The target was the bacterial hydrogenase maturation factor HypC: MCLAVPGRILSITGDDPLMRLGRVDFGGILKEINLAYTPEAEVGDHVLVHVGFAITVIDEAEAEKVFSHLRELGELDELTEAEG

The starting binder was this nanobody, numbered sequentially along its chain: EVQLLESGGGEVQPGGSLRLSCAASGFIDRYTVYSWYRQAPGKQREWVSVIYPGGSTNYAESVKGRFTISRDNAKNTLYLQMSSLRAEDTAVYYCAKLSPDPDGIPVLYWGQGTLVTVKP

Predicted starting complex, target first:
Amino acid sequence: MCLAVPGRILSITGDDPLMRLGRVDFGGILKEINLAYTPEAEVGDHVLVHVGFAITVIDEAEAEKVFSHLRELGELDELTEAEG
Amino acid sequence: EVQLLESGGGEVQPGGSLRLSCAASGFIDRYTVYSWYRQAPGKQREWVSVIYPGGSTNYAESVKGRFTISRDNAKNTLYLQMSSLRAEDTAVYYCAKLSPDPDGIPVLYWGQGTLVTVKP
Repeated sequence: MCLAVPGRILSITGDDPLMRLGRVDFGGILKEINLAYTPEAEVGDHVLVHVGFAITVIDEAEAEKVFSHLRELGELDELTEAEG
Repeated sequence: EVQLLESGGGEVQPGGSLRLSCAASGFIDRYTVYSWYRQAPGKQREWVSVIYPGGSTNYAESVKGRFTISRDNAKNTLYLQMSSLRAEDTAVYYCAKLSPDPDGIPVLYWGQGTLVTVKP
């Protein structure tokens, strides 16, 4: 999976640059994300996340555009799920 | 199967200089972050310096202006140039890298360390 998913940083733990971890909200889903590549990121910032770590800080408007696009793709993925 | 190997440690007088090297196995890729850490006797390990894939660097305040991190991609080697050394710089110095594994999960790798002693 090579998609970059936007999320909002809710909290940051650690002052270790290699293990700087953020709790990131992806539209209600919370995951721990490595922030080592985005040392400028702060609580409240939006980041693009790829393969478990943030790759860039983005503004809220850009995050909304990317998230809206991913929602459209997710509707297609829902058609492939079995109802059980 | 050693990923990181430090060298260049030794004894030095206050105000002196040393250059630490860290031989890294494998490729430096666009997701690898390299760093130096140190651990003085009886203290917790502390971060010293970091170099990001794009080449930007940062330093702990206690070493800023005295230490320089760099890398040589052709030799696959990380360096820490230390100058104006002080007694409080005495420690075992470790290089470290943060790199994705084949599943894309960041994994932290450590070297074995090299001892730096600053003595009168």

Every structure and effect described here came from a computed prediction of the complex, not from measurement.

We began with I105V+L108H in the binder's CDR3. Neither original residue had contacts we could assign, because the starting nanobody could not be placed reliably on HypC. Predicted binding was essentially unchanged. The variant's placement was uncertain too, and the starting design remained the parent sequence.

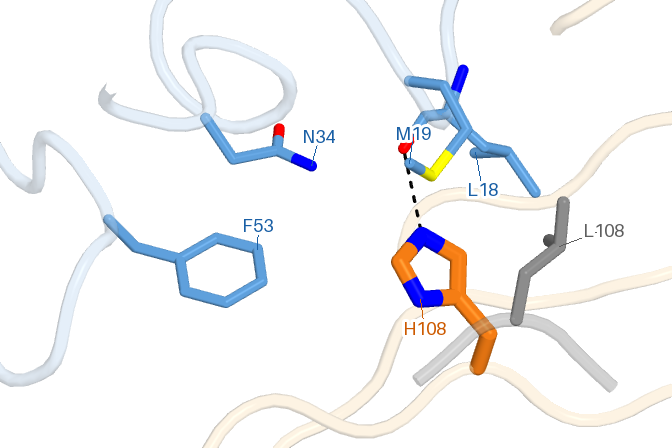
L108H is shown with target L18, M19, N34 and F53, with the old side chain gray, the new one orange and target residues blue. Each close-up shows one of several predicted models, with close polar atoms joined by dashes; some don't hold up in repeat predictions, and the text doesn't count them.

Round two, Y31K+T32H+L98S, changed two CDR1 residues and one in CDR3, all without known partners. Predicted binding was weaker, so the mutations were dropped. Losing an aromatic ring and a leucine may have removed useful nonpolar surface, though there was no dependable pose to confirm it.

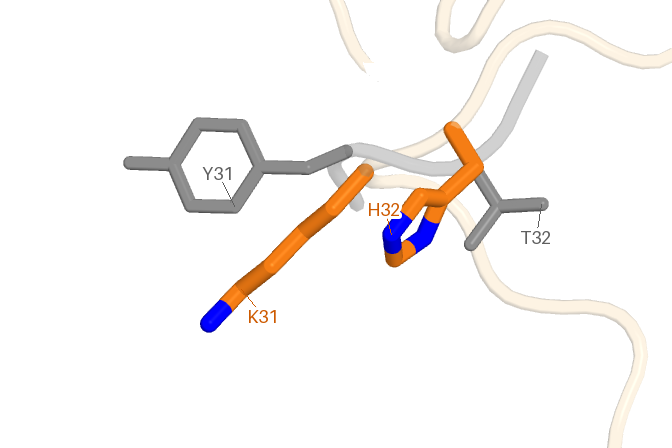
Y31K+T32H is shown with the old binder laid onto the new pose.

In round three, Y31I alone replaced that same CDR1 tyrosine with a branched hydrocarbon. Predicted binding stayed about level, and the parent sequence was kept. Isoleucine did not settle the binder's placement.

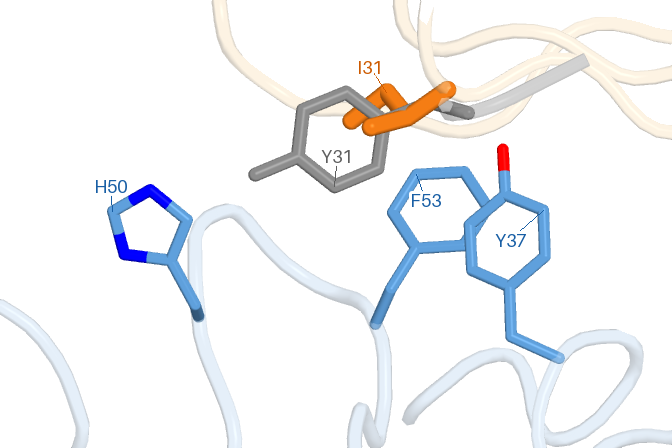
Y31I is shown with target Y37, H50 and F53.

Round four, Y31H+A96W, put a smaller ring in CDR1 and a bulky one at the base of CDR3, again where no contacts were established. The pair weakened predicted binding and was discarded. With the pose still uncertain, contacts offered no explanation.

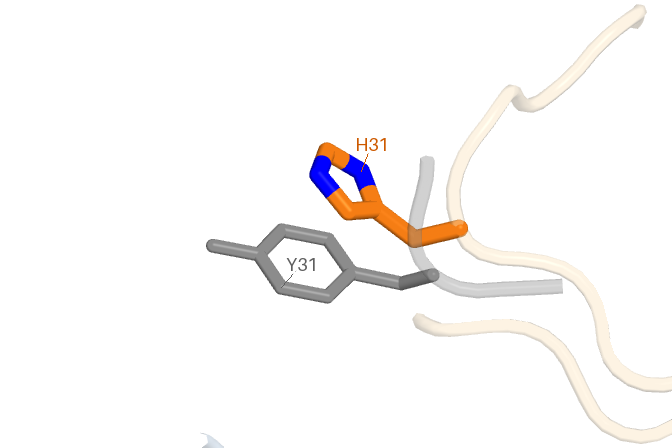
Y31H is shown with the old binder superimposed on the new pose.

Round five, D29S+Y31W+V33I, changed three CDR1 residues that had no defined partners. Predicted binding was stronger, and this became the parent sequence. Now we had a credible pose. The binder's W31 made a backbone hydrogen bond to target Y37, its I33 lay against target L18, A36 and Y37, and its S29 made no consistent contact. The larger isoleucine plausibly filled that nonpolar patch better, but we could not credit any one mutation.

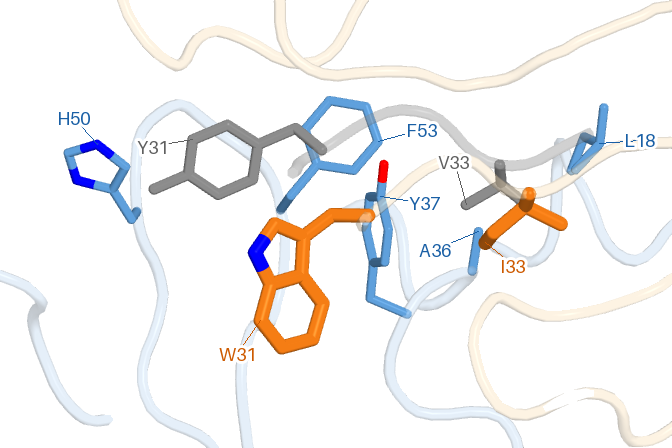
Y31W+V33I is shown with target L18, A36, Y37, H50 and F53.

Next came S35Y+G104Y+P106L. In CDR1, S35 had rested on target L18, while in CDR3, G104 had grazed target V51 and P106 had leaned on target Y37 and F53. Predicted binding became much weaker, and the parent sequence stood. The variant had no reliable pose, perhaps because the tyrosines crowded the interface or because losing glycine and proline reshaped CDR3.

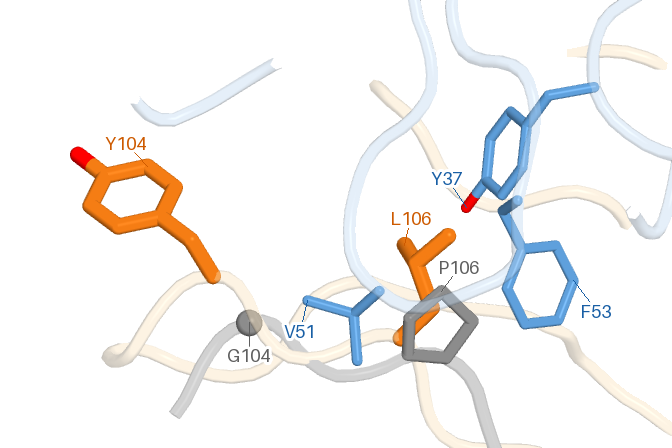
G104Y+P106L is shown with target Y37, V51 and F53.

Round seven was Y52D, at a CDR2 tyrosine that sat against target P39. This single mutation made predicted binding far weaker and was rejected. The binder could no longer be placed with confidence. Aromatic rings pack well against proline, and a short, charged aspartate probably could not replace that surface.

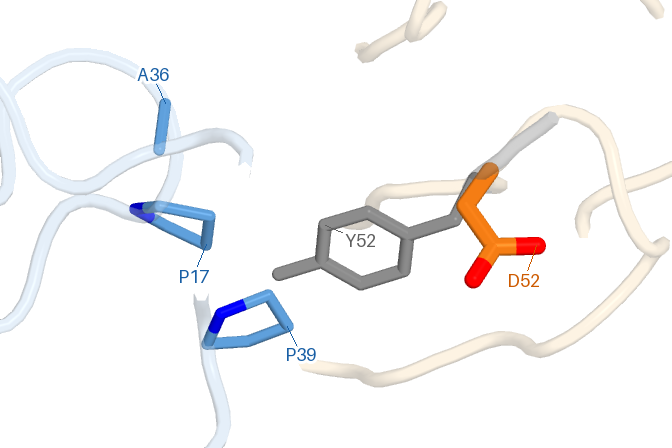
Y52D is shown on the earlier design's pose, with target P17, A36 and P39.

Round eight, S35F+Y52P+P106Y, involved all three binder loops. The serine had touched target L18, the tyrosine target P39, and the proline target Y37 and F53. The result was much weaker predicted binding, and none was kept. No clear pose remained. Losing the ring at position 52 may have hurt again, though the other mutations could also have contributed.

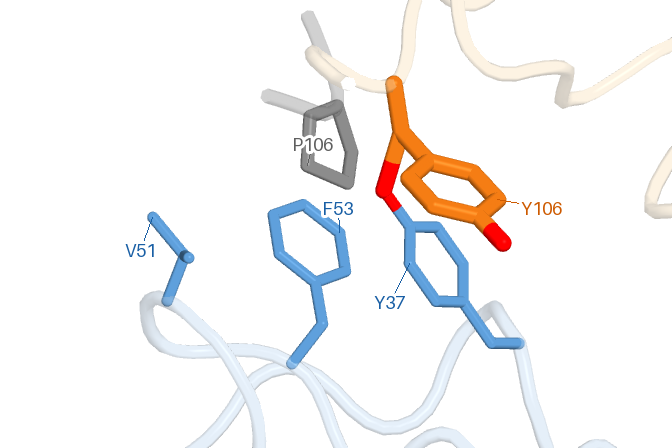
P106Y is shown with target Y37, V51 and F53.

Round nine brought L98F+S99I in CDR3. The binder's L98 had made a backbone hydrogen bond to target Y37 and nestled against that residue and target F53, while S99 had only brushed target Y37. Predicted binding weakened, leaving the parent sequence in place. The pose became uncertain, possibly because the larger side chains did not fit beside the target's rings.

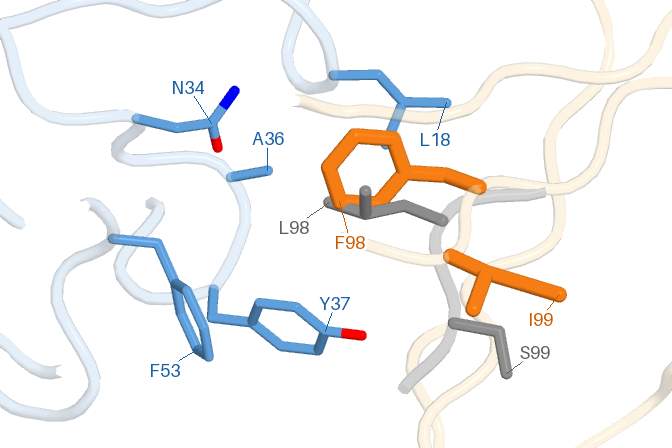
L98F+S99I is shown with target L18, N34, A36, Y37 and F53.

In round ten, G104A added a methyl group to the CDR3 glycine that skimmed target V51. Predicted binding was weaker, so glycine stayed. The variant lacked a trustworthy pose. Glycine allows backbone angles that other residues resist, and the loop may have needed that freedom.

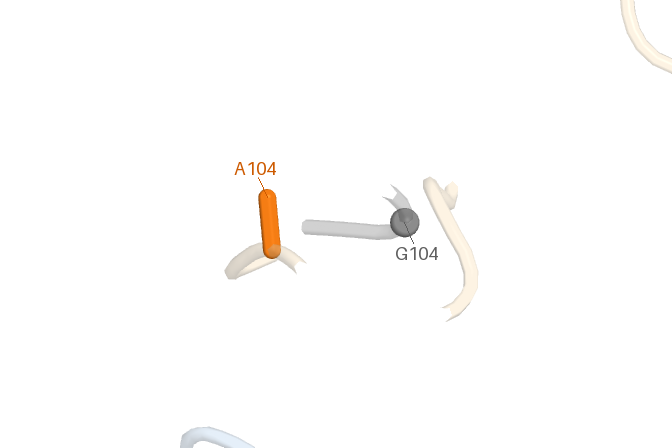
G104A is shown with the variant laid onto the earlier design's pose.

Round eleven took us back to CDR1 with I28T+W31S+Y34W. Of the original residues, only W31 had a steady contact, its backbone hydrogen bond to target Y37. The combination gave weaker predicted binding and was set aside. The binder's S31 kept that bond, and neither T28 nor W34 engaged the target consistently, so these contacts did not explain the loss.

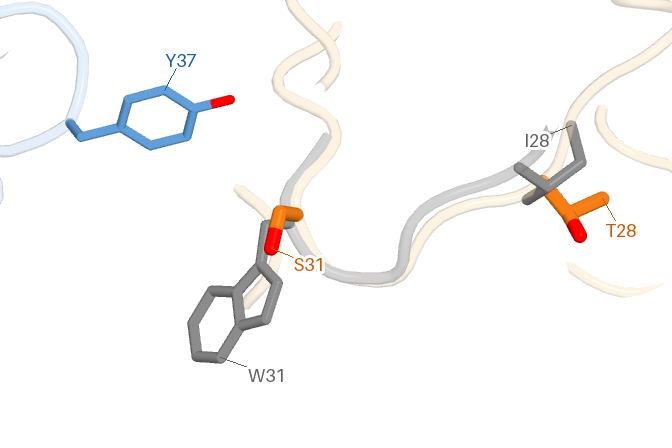
I28T+W31S is shown with target Y37.

Round twelve tested I28T alone, at a CDR1 position with no lasting target contact. Predicted binding strengthened, giving us a new parent sequence. T28 found no steady partner either, but the pose shifted. The binder's W31 now packed against target Y37, H50 and V51, while its I33 lost contact with target A36, its V50 with target P17, and its Y52 with target P39. The effect was presumably indirect, perhaps through the shape of CDR1. It also suggested that the previous loss had involved W31S, Y34W or both.

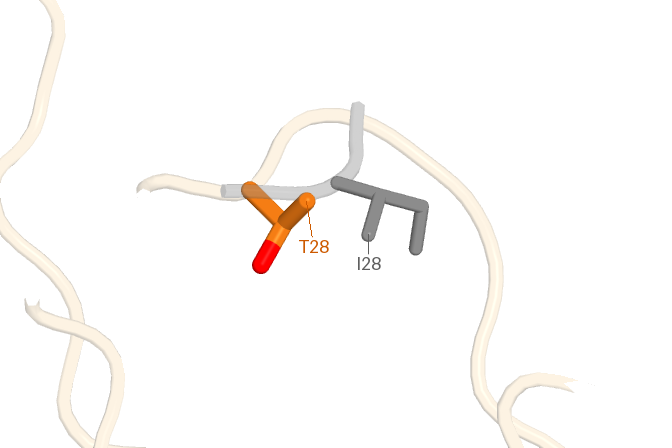
I28T is shown with the old binder laid onto the new pose.

Round thirteen was P100Y+G104W+P106I in CDR3. In the shifted pose, P100 lay against target V51 and F53, G104 shared a backbone-to-backbone hydrogen bond with target G52, and P106 met target N34, G52 and F53. Predicted binding was far weaker, and the set was dropped. No convincing pose survived. Replacing two prolines and a glycine probably disrupted the loop shape that fitted this surface.

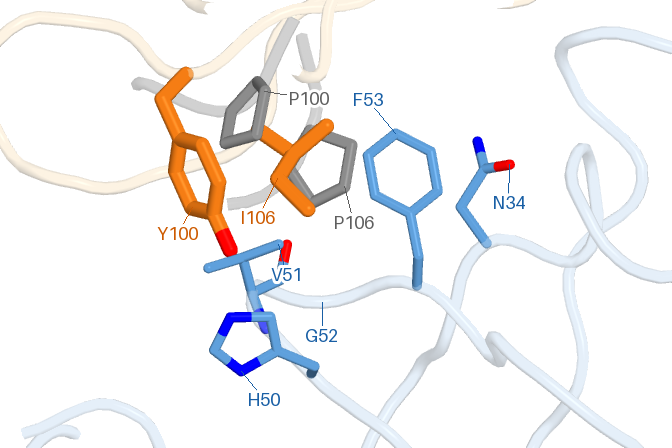
P100Y+P106I is shown on the earlier design's pose, with target N34, H50, V51, G52 and F53.

Then came V50M+G54S in CDR2, where the valine had touched target L18 and the glycine had no regular partner. Stronger predicted binding made this the parent sequence. The binder's M50 still touched target L18, S54 made no steady contact, and I33 lost a contact with target F53. Flexible methionine may have fitted the leucine better, but the contacts did not clearly explain the gain, and neither mutation was tested alone.

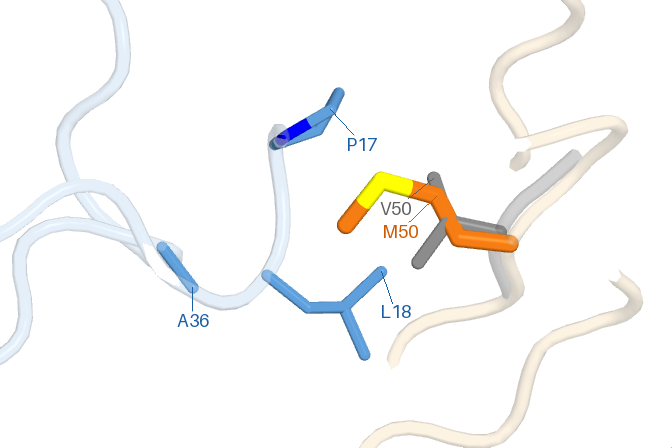
V50M is shown with target P17, L18 and A36.

In round fifteen, L98E replaced the CDR3 leucine that by now lay against target L18 and F53. Predicted binding weakened sharply, and leucine was retained. The variant could not be docked reliably. Burying a carboxylate between hydrophobic side chains would likely mean stripping away its water with little in return.

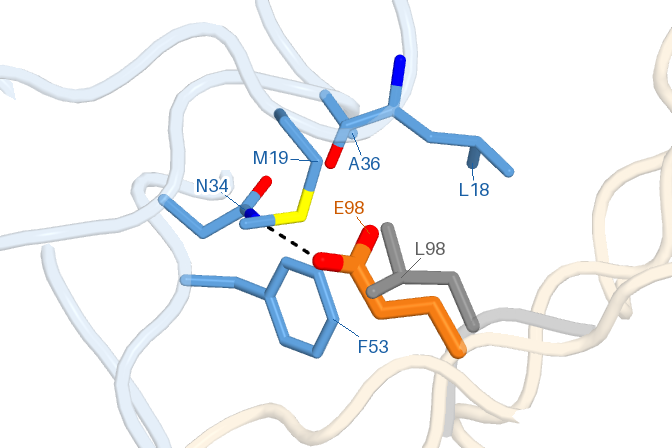
L98E is shown with target L18, M19, N34, A36 and F53.

Round sixteen, G104R, changed the CDR3 glycine whose backbone bonded to that of target G52. We saw much weaker predicted binding, and the parent sequence held. The arginine lacked that hydrogen bond and only grazed target V51. As with alanine, adding a side chain may have disfavored the turn that glycine allowed.

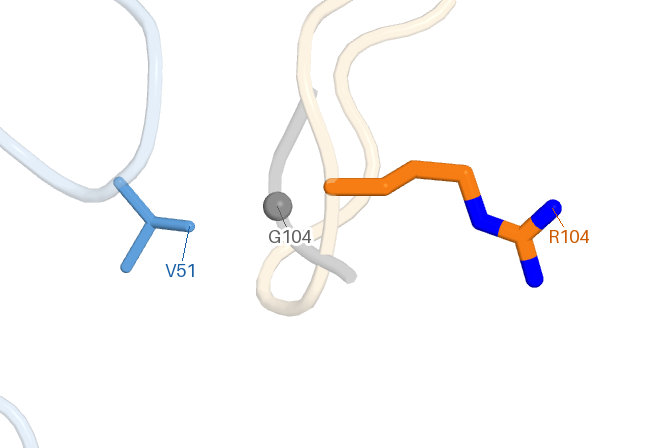
G104R is shown with target V51.

Round seventeen combined W31F+M50V+D103L. In CDR1, W31 had made its backbone bond to target Y37 and packed against target Y37, H50, V51, F53 and I55. In CDR2, M50 had touched target L18, while D103 in CDR3 had no stable partner. Predicted binding came out weaker, and the mutations were not kept. F31 preserved the hydrogen bond but packed only against target H50 and V51. V50 still reached target L18, and L103 found no steady contact. The smaller ring was a plausible cause, though it was not isolated.

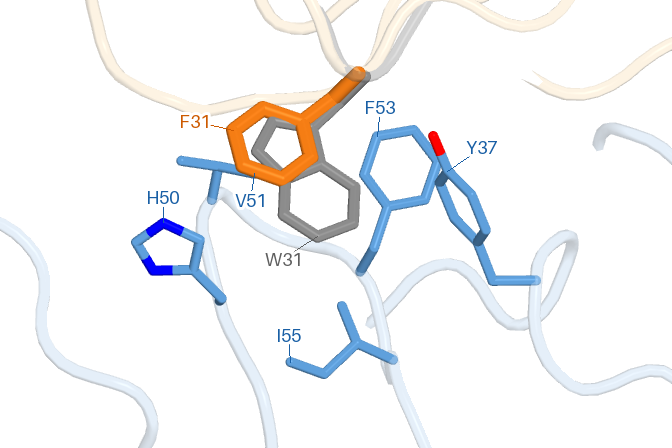
W31F is shown with target Y37, H50, V51, F53 and I55.

The best design overall therefore carried I28T+D29S+Y31W+V33I+V50M+G54S. It had a confidently modelled interface and far stronger predicted binding than the start.

Its sequence was: EVQLLESGGGEVQPGGSLRLSCAASGFTSRWTIYSWYRQAPGKQREWVSMIYPSGSTNYAESVKGRFTISRDNAKNTLYLQMSSLRAEDTAVYYCAKLSPDPDGIPVLYWGQGTLVTVKP

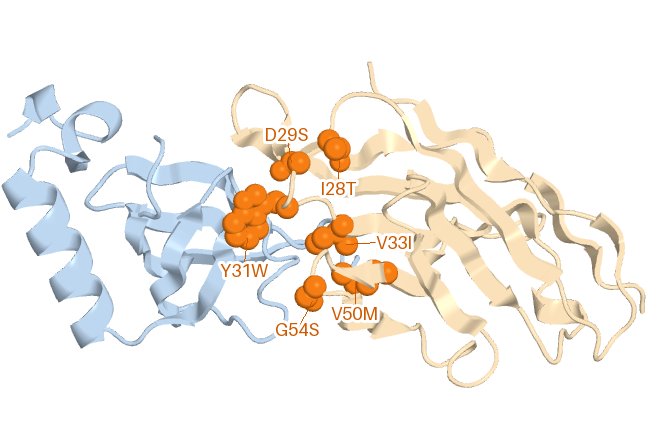
The final complex is shown with the target pale blue, the binder pale orange and side chains that differ from the start as orange spheres.

So what did HypC want from a binder? The predictions favored a largely nonpolar surface supported by hydrogen bonds. Around target L18, that meant hydrophobic side chains at binder I33, M50, L98 and L108, beside a small S35. They favored a broad aromatic ring at binder position 31, spanning target Y37, H50, V51, F53 and I55. They also favored tyrosine at binder position 52, which ended up bonded to the backbone of target A36 and, with binder P53, resting on target Y37. In the framework, the binder's own Y37 hydrogen-bonded to target D16 and its W47 met target P17, though neither was varied.

In CDR3, the predictions favored keeping G104 for its backbone bond to target G52, with P100 and P106 against target F53, although those prolines were only changed alongside other residues. The clearest things to avoid were an acidic residue at binder position 52 or 98, a side chain at 104, and combinations of bulkier residues in CDR3.